Scientist: This site on the GTPase Der from Candidatus Lokiarchaeota mixes aromatic and aliphatic side chains with lysines, arginine and polar groups. How does a minibinder cover the greasy surface while satisfying its polar neighbours?

Target: MAENEFASDFIFKICVIGDGATGKTSLIKRFTQGSFNKDYIKTLGAQFSKFEKIMEIDGKAIRARLFFWDIAGQSEFRFMRPTFYNGAKATIVVFDLTRKETYDNIRTWIDDITQYCGKLPTVCFANKSDLINEAEFDDSDIKNLSKELEFMEYYLTSAKTGKHVQDAFNAIIDILVKKALAEG

Starting binder: EERLLGLTLKEVVENPEKLVEKLKKEFGGSKDKEERRQMADLIMLVRLFAKFEKGEVNADETLKIQEEELKK

Predicted complex (target, then binder):
């Protein structure tokens, strides 16, 4: 074990929320490359994924250990959400660019986790960008929603092609690490 | 990945403590308080799931239990 090699060693719980079949699990697997994924509670409508990122900041080695809690949006066990959200440091909300109802439900998902955790740093993944014509995509609605709900950023992602997946996950991780370093 | 540390859904419902023991072995020695808290949350979900599936608690009772435990 590489103990005492890191100037800082952070653990962040990140909730990944959004309707079913939006690609939440595939996005996480694409980012982690399936390297460390434990489905302890998959049958409870949630998936637990652990990932480690090592960074260098100002010549110092930083470890960020990330726990992604991926809730199945169609789960009949939604009444277990208080525990699912407990201790979350950030939110990733995912919708499917080809299914308007998943976009329409973003506000409901954000209100739900906010009820339990308060306002959290949030990034929005507009997924399945491989199925739309990005040159003709009008992002005015998601820009307005992002301002209303105070998202830090939104990304057009594709779990299929990998487009923007690394950028999107790393953005929220970098912000969490930066905040943790400033506070400590 | 399709299995919960080698256990089927039926096995977890019938004896959730088998999964709990496996979780404790995986995370029980953690020195980090946040990792331990997440493990405790997973354990609570496993136990509540099994009780709910067996009809020992309903949705309202499950929410109440969580409410009380998470305030600690």
């Amino acid at each position: 074990m590489a103990e005492n090699e890191f100037a800082s060693d952070f653990i962040f719980k990140i909730c990944v929320i959004g309707d079913g079949a939006t690609g939440k699990t595939s996005l996480i697997k694409r980012f982690t490359q399936g390297s460390f994924n434990k489905d302890y509670i998959k049958t409870l409508g949630a998936q637990f994924s652990k990932f480690e990122k090592i960074m260098e900041i100002d010549g110092k080695a930083i470890r960020a250990r990330l726990f992604f809690w991926d809730i199945a949006g169609q789960s009949e066990f939604r009444f277990m959400r208080p525990t699912f959200y407990n201790g979350a440091k950030a939110t990733i909300v995912v919708f499917d660019l080809t299914r308007k109802e998943t976009y329409d439900n973003i506000r409901t998902w954000i209100d739900d986790i906010t009820q339990y955790c308060g306002k959290l740093p949030t990034v929005c993944f507009a997924n399945k960008s491989d199925l739309i014509n990005e040159a003709e995509f009008d992002d005015s609605d998601i820009k307005n929603l992002s301002k209303e709900l105070e998202f830090m950023e939104y990304y057009l992602t594709s779990a299929k092609t990998g487009k923007h997946v690394q950028d999107a996950f790393n953005a929220i991780i970098d912000i969490l690490v930066k905040k943790a370093l400033a506070e400590g | 990945e399709e299995r919960l540390l080698g256990l089927t859904l039926k096995e977890v419902v019938e004896n959730p403590e088998k999964l709990v023991e496996k979780l404790k072995k995986e995370f029980g020695g953690s020195k980090d308080k946040e990792e331990r808290r997440q493990m405790a949350d997973l354990i609570m979900l496993v136990r509540l799931f099994a009780k709910f599936e067996k009809g020992e608690v309903n949705a309202d009772e499950t929410l109440k239990i969580q409410e009380e435990e998470l305030k600690k």

Colleague: We can compare each variant with the parent, the best design so far. Structures and outcomes alike are computed, with no assay behind them.

Scientist: What does Glu53Ala do?

Colleague: Predicted binding is essentially unchanged, so the parent stays. Glu53, in the binder's third helix, only grazes target Phe77, and alanine finds no lasting partner.

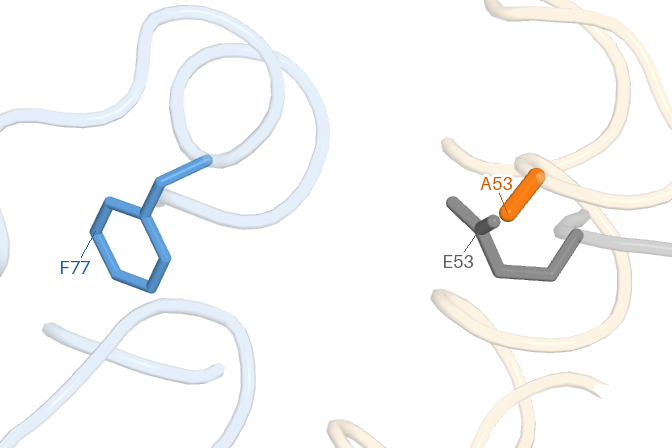
Glu53Ala beside target Phe77, with the old side chain gray, the new one orange and the target blue. In every panel, a dashed line is a polar contact in that particular model; the text goes by what most predictions agree on, which may be fewer bonds.

Scientist: And Asp32Thr + Gln38Ala + Leu63Tyr?

Colleague: Predicted affinity decreases sharply, and the variant cannot be placed reliably. In the parent, Asp32 forms a salt bridge with target Arg65, Gln38 hydrogen-bonds to target Trp69, and Leu63 rests against target Phe79 and Pro82. No single edit can be blamed.

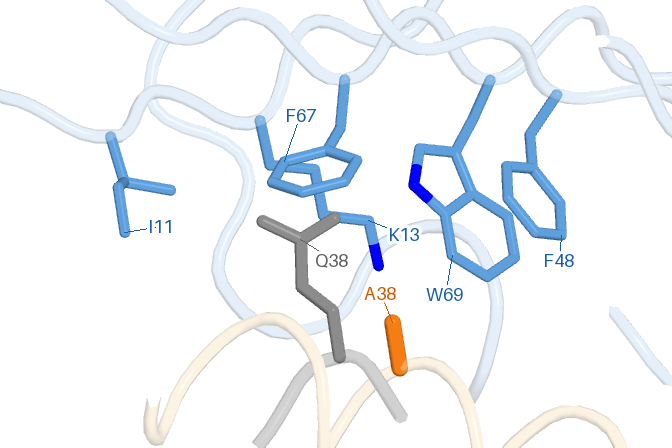
Gln38Ala with target Lys13, Phe67 and Trp69.

Scientist: What about Leu4Phe + Leu45Ile + Phe52Tyr?

Colleague: The modelled interface improves, and this becomes the parent. Binder loop residue 4 moves from target Tyr40 to Lys42, Thr43 and Leu44. In the third helix, Ile45 keeps target Thr83 and trades Met80 for Trp69 and Phe84, while Tyr52 keeps target Phe79 but loses Phe77. Branched isoleucine may suit those aromatic rings, though its contribution is not isolated.

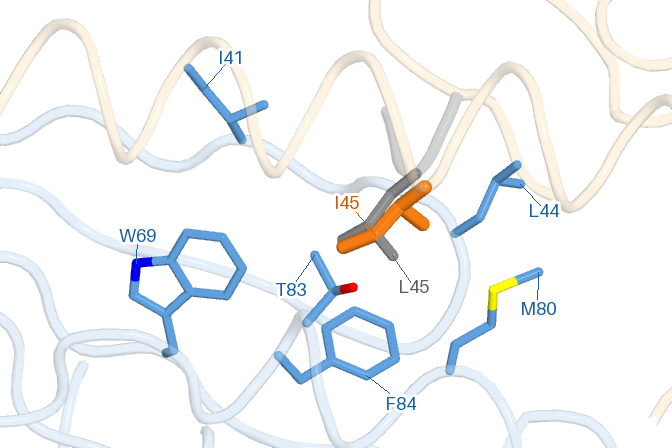
Leu45Ile among target Trp69, Met80, Thr83 and Phe84.

Scientist: How does Asp41Asn fare?

Colleague: It is a much poorer predicted binder. This third-helix position still touches target Thr83 and hydrogen-bonds to Asn86. Since the shape hardly changes, the lost negative charge is the likely cause, perhaps because target Lys13 lies nearby.

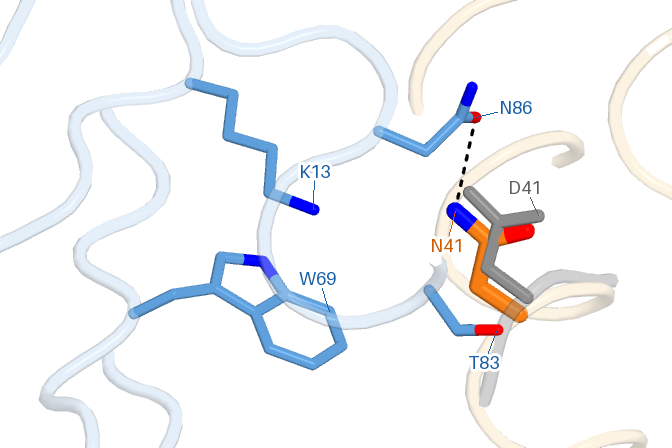
Asp41Asn with target Lys13, Thr83 and Asn86.

Scientist: And Asp41Gln?

Colleague: Predicted binding is greatly reduced. The longer amide hydrogen-bonds to target Lys13 as well as Asn86, and reaches Trp69. Extra contacts apparently cannot replace the carboxylate.

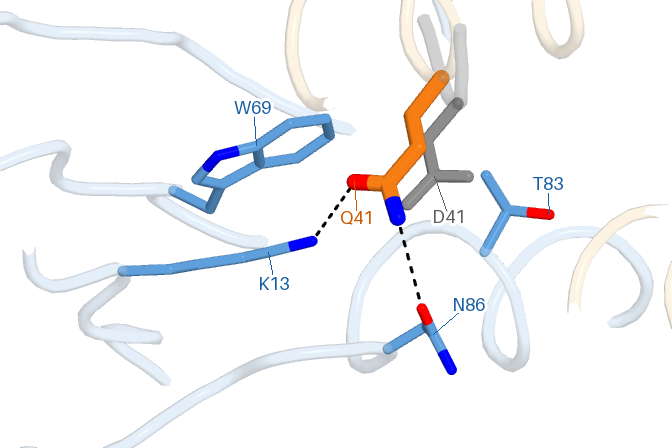
Asp41Gln with target Lys13, Trp69 and Asn86.

Scientist: What happens with Val12Ile + Gln38Asn + Asp41Asn?

Colleague: The modelled interface deteriorates severely, leaving no dependable arrangement to inspect. The parent's Val12, in the first helix, only brushes target Leu44. Asp41Asn is very costly alone and could account for the result.

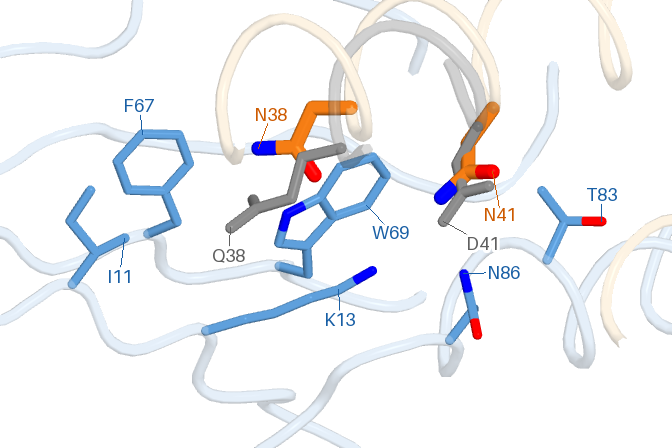
Gln38Asn + Asp41Asn near target Lys13, Trp69 and Asn86.

Scientist: And Gln38Asn alone?

Colleague: Predicted affinity decreases. The shorter amide, on the third helix, retains target Phe67 and the hydrogen bond to Trp69 but no longer reaches Lys13. That may matter in this parent.

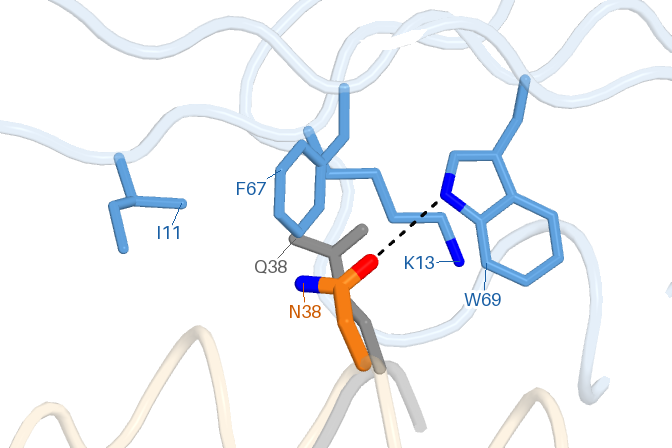
Gln38Asn with target Lys13, Phe67 and Trp69.

Scientist: What does Leu23Ala do?

Colleague: It gives a poorer predicted binder. Leu23, in the second helix, lightly touches target Ile41, whereas alanine has no stable contact. Binder Phe4 also loses target Lys42 and Thr43, suggesting that bulk here helps position the binder's loop.

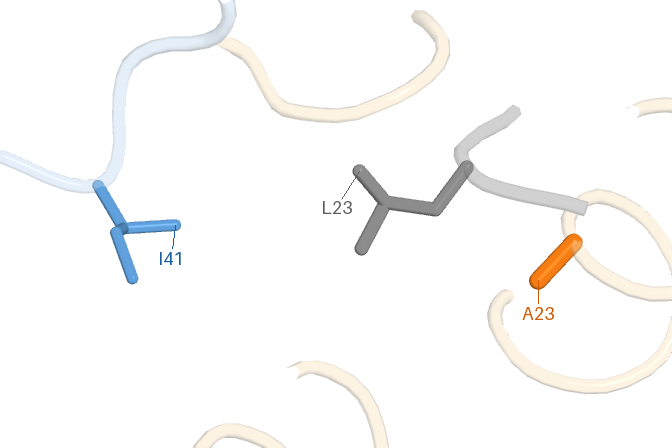
Leu23Ala beside target Ile41.

Scientist: How about Phe4Asn?

Colleague: Predicted binding is about the same, and Phe4 stays. Asparagine gives up target Leu44 but meets Tyr40 and Ile41, and hydrogen-bonds to the Lys42 and Thr43 backbone and the Thr43 side chain. Polar contacts seem able to offset the lost ring.

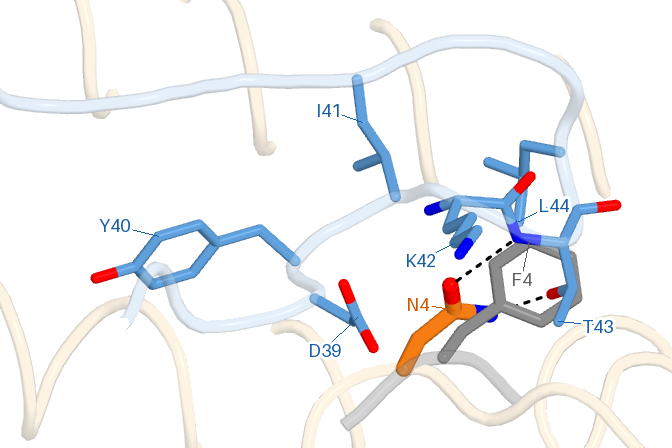
Phe4Asn along target residues Asp39 to Leu44.

Scientist: And Gln38Asn + Met44Leu + Glu53Lys?

Colleague: Predicted affinity increases, and all three are carried forward. Binder Asn38 keeps the hydrogen bond to target Trp69 and trades Lys13 for Phe48. Binder Leu44 eases away from target Thr83, while Lys53 settles against target Phe77, where nearby Glu76 may favor a positive charge. Since Gln38Asn hurts alone, the gain presumably comes from its companions or the combination.

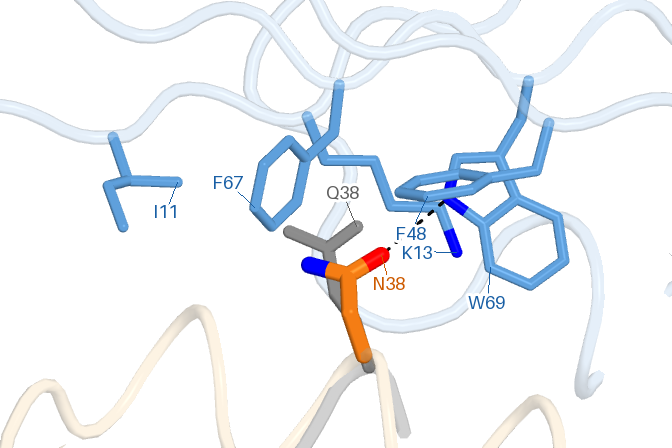
Gln38Asn with target Phe48, Phe67 and Trp69.

Scientist: What about Phe49Ala?

Colleague: It is a better predicted binder and the new parent. Alanine, on the third helix, still touches target Leu44 and Phe77, so the ring may have crowded them. Elsewhere, binder Glu26 gains a salt bridge to target Lys38, and binder Asp41 reaches target Trp69.

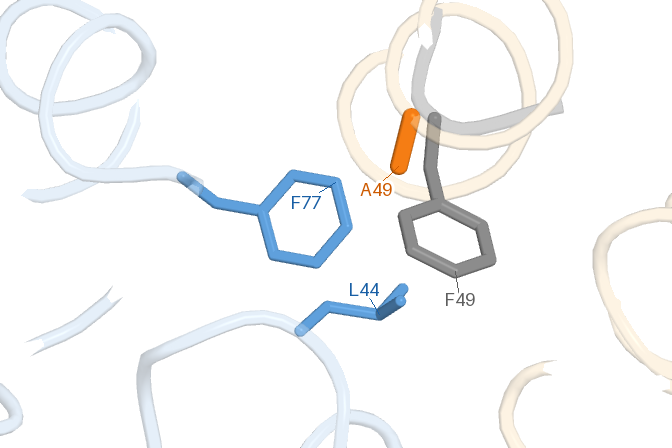
Phe49Ala beside target Leu44 and Phe77.

Scientist: And Leu23Ile?

Colleague: Predicted binding is improved, and the edit is kept. Leucine contacts target Tyr40 in this parent, whereas isoleucine lies against Ile41. It preserves hydrophobic bulk in a shape that may fit better, even though binder Glu26 loses its salt bridge and approaches the like-charged target Asp39.

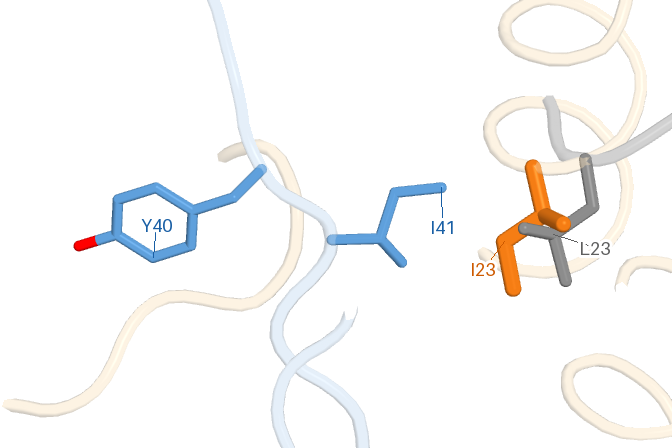
Leu23Ile with target Tyr40 and Ile41.

Scientist: How does Asp41Phe fare?

Colleague: Predicted affinity decreases steeply. The ring still touches target Trp69, Thr83 and Asn86, but offers neither the charge nor the hydrogen bond to Asn86. Binder Arg37 also loses its bond to that residue's backbone.

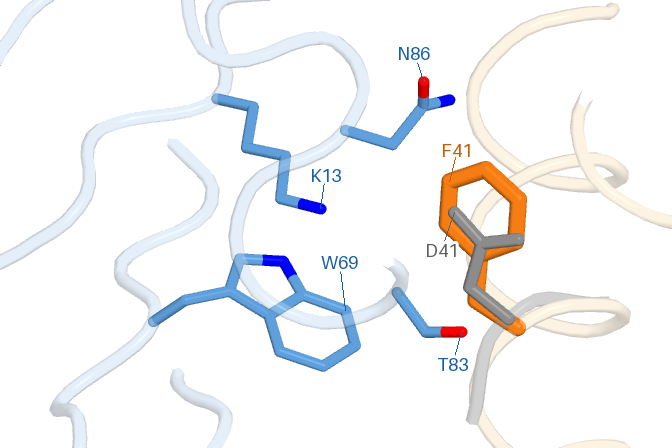
Asp41Phe with target Trp69, Thr83 and Asn86.

Scientist: What about Glu2Ala + Asp41Asn + Leu42Tyr?

Colleague: This is a far poorer predicted binder, and it shifts on the target. Ala2 loses the salt bridge to target Lys42, and Asn41 the hydrogen bond to target Asn86. Tyr42 keeps target Phe48 but exchanges Thr43 and Trp69 for Ile41. With Asp41Asn present, the other edits cannot be judged separately.

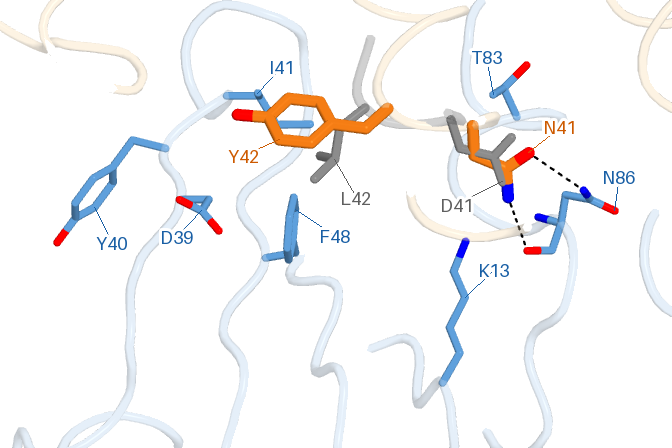
Leu42Tyr + Asp41Asn near target Ile41, Phe48, Thr83 and Asn86.

Scientist: And Arg37Asn + Asn38Ala + Ile45Arg?

Colleague: Predicted binding is drastically reduced, with no trustworthy placement. The parent's Arg37 and Asn38 hydrogen-bond to the target's Asn86 backbone and Trp69, respectively, and its Ile45 nestles among target Leu44, Trp69, Met80 and Phe84. Burying arginine there is plausibly costly, though any of these edits may contribute.

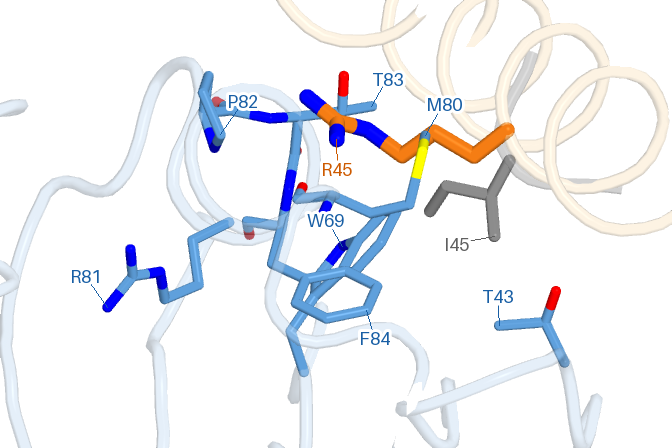
Ile45Arg laid onto the parent's pose, among target Trp69, Met80 and Phe84.

Scientist: What does Gln66Ile do?

Colleague: The modelled interface deteriorates. Gln66, in the binder's fourth helix, hydrogen-bonds to the backbone of target Phe79 and Thr83 and to the Thr83 side chain. Isoleucine retains only the contact with target Met80, so the missing bonds probably explain the decline.

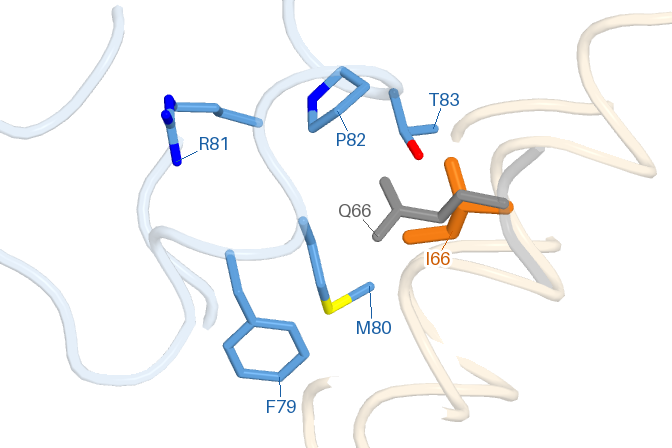
Gln66Ile with target Phe79, Met80 and Thr83.

Scientist: And Phe4Leu?

Colleague: Predicted affinity is roughly level, so the parent stays. Leucine keeps target Leu44 and swaps Lys42 and Thr43 for Tyr40 and Ile41. This loop position appears to have several comparable ways to sit.

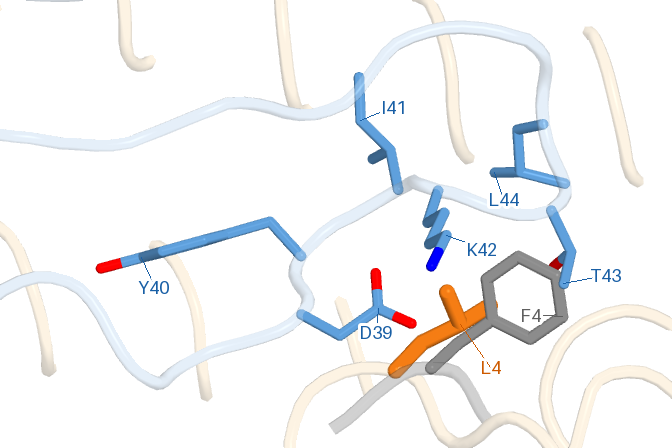
Phe4Leu along target residues Asp39 to Leu44.

Scientist: How about Asp32Ser + Leu48Phe + Ala49Val?

Colleague: The modelled interface deteriorates greatly. Binder Ser32 loses the salt bridge to target Arg65, and binder Glu35 its bridge to target Lys50. Binder Phe48 still meets target Met80, and Val49 still meets target Leu44 and Phe77. Lost charge pairing, added bulk or both could be responsible.

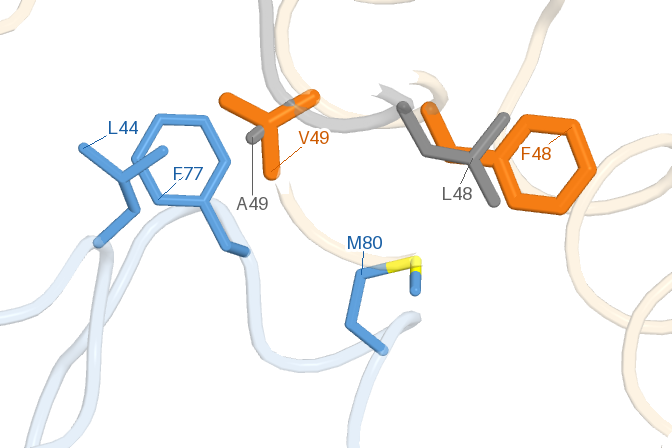
Ala49Val + Leu48Phe with target Leu44, Phe77 and Met80.

Scientist: Which design is best overall?

Colleague: The one carrying Leu4Phe + Leu23Ile + Gln38Asn + Met44Leu + Leu45Ile + Phe49Ala + Phe52Tyr + Glu53Lys. It is a far better predicted binder than the start, with a confidently modelled interface.

Final binder: EERFLGLTLKEVVENPEKLVEKIKKEFGGSKDKEERRNMADLILIVRLAAKYKKGEVNADETLKIQEEELKK

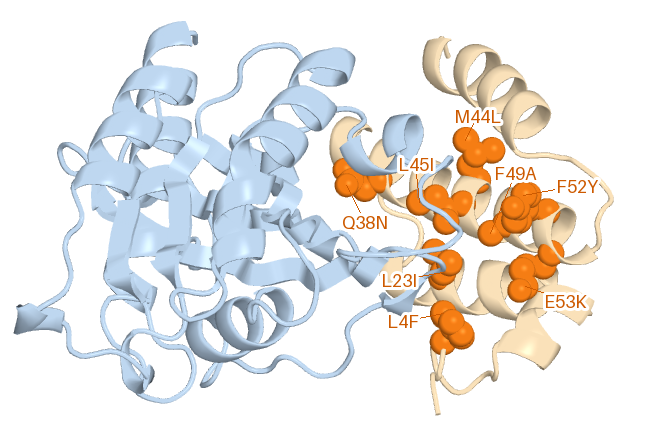
The final complex, with the target pale blue, the binder pale orange and side chains that differ from the start as orange spheres.

Scientist: So what does this target want?

Colleague: The predictions favor a third helix with an aliphatic centre: binder Leu42 and Ile45 against target Trp69 and its neighbours, Leu48 on target Met80, and a small Ala49 beside target Leu44 and Phe77. Binder position 23 favors hydrophobic bulk, with isoleucine the best tried, while position 4 accepts varied side chains.

Around that centre, they favor polar partners. Binder Asp41 is the clearest preference, and Gln66 supplies hydrogen bonds to the target backbone. The best design also keeps an amide at 38 for target Trp69, acids at 32 and 35 for target Arg65 and Lys50, and Lys53 for target Glu76, though these are less firmly established. The predictions argue against neutralizing binder Asp41, making Gln66 hydrophobic or trimming residue 23 to alanine and, more tentatively, against charge at 45 or added bulk at 48 and 49.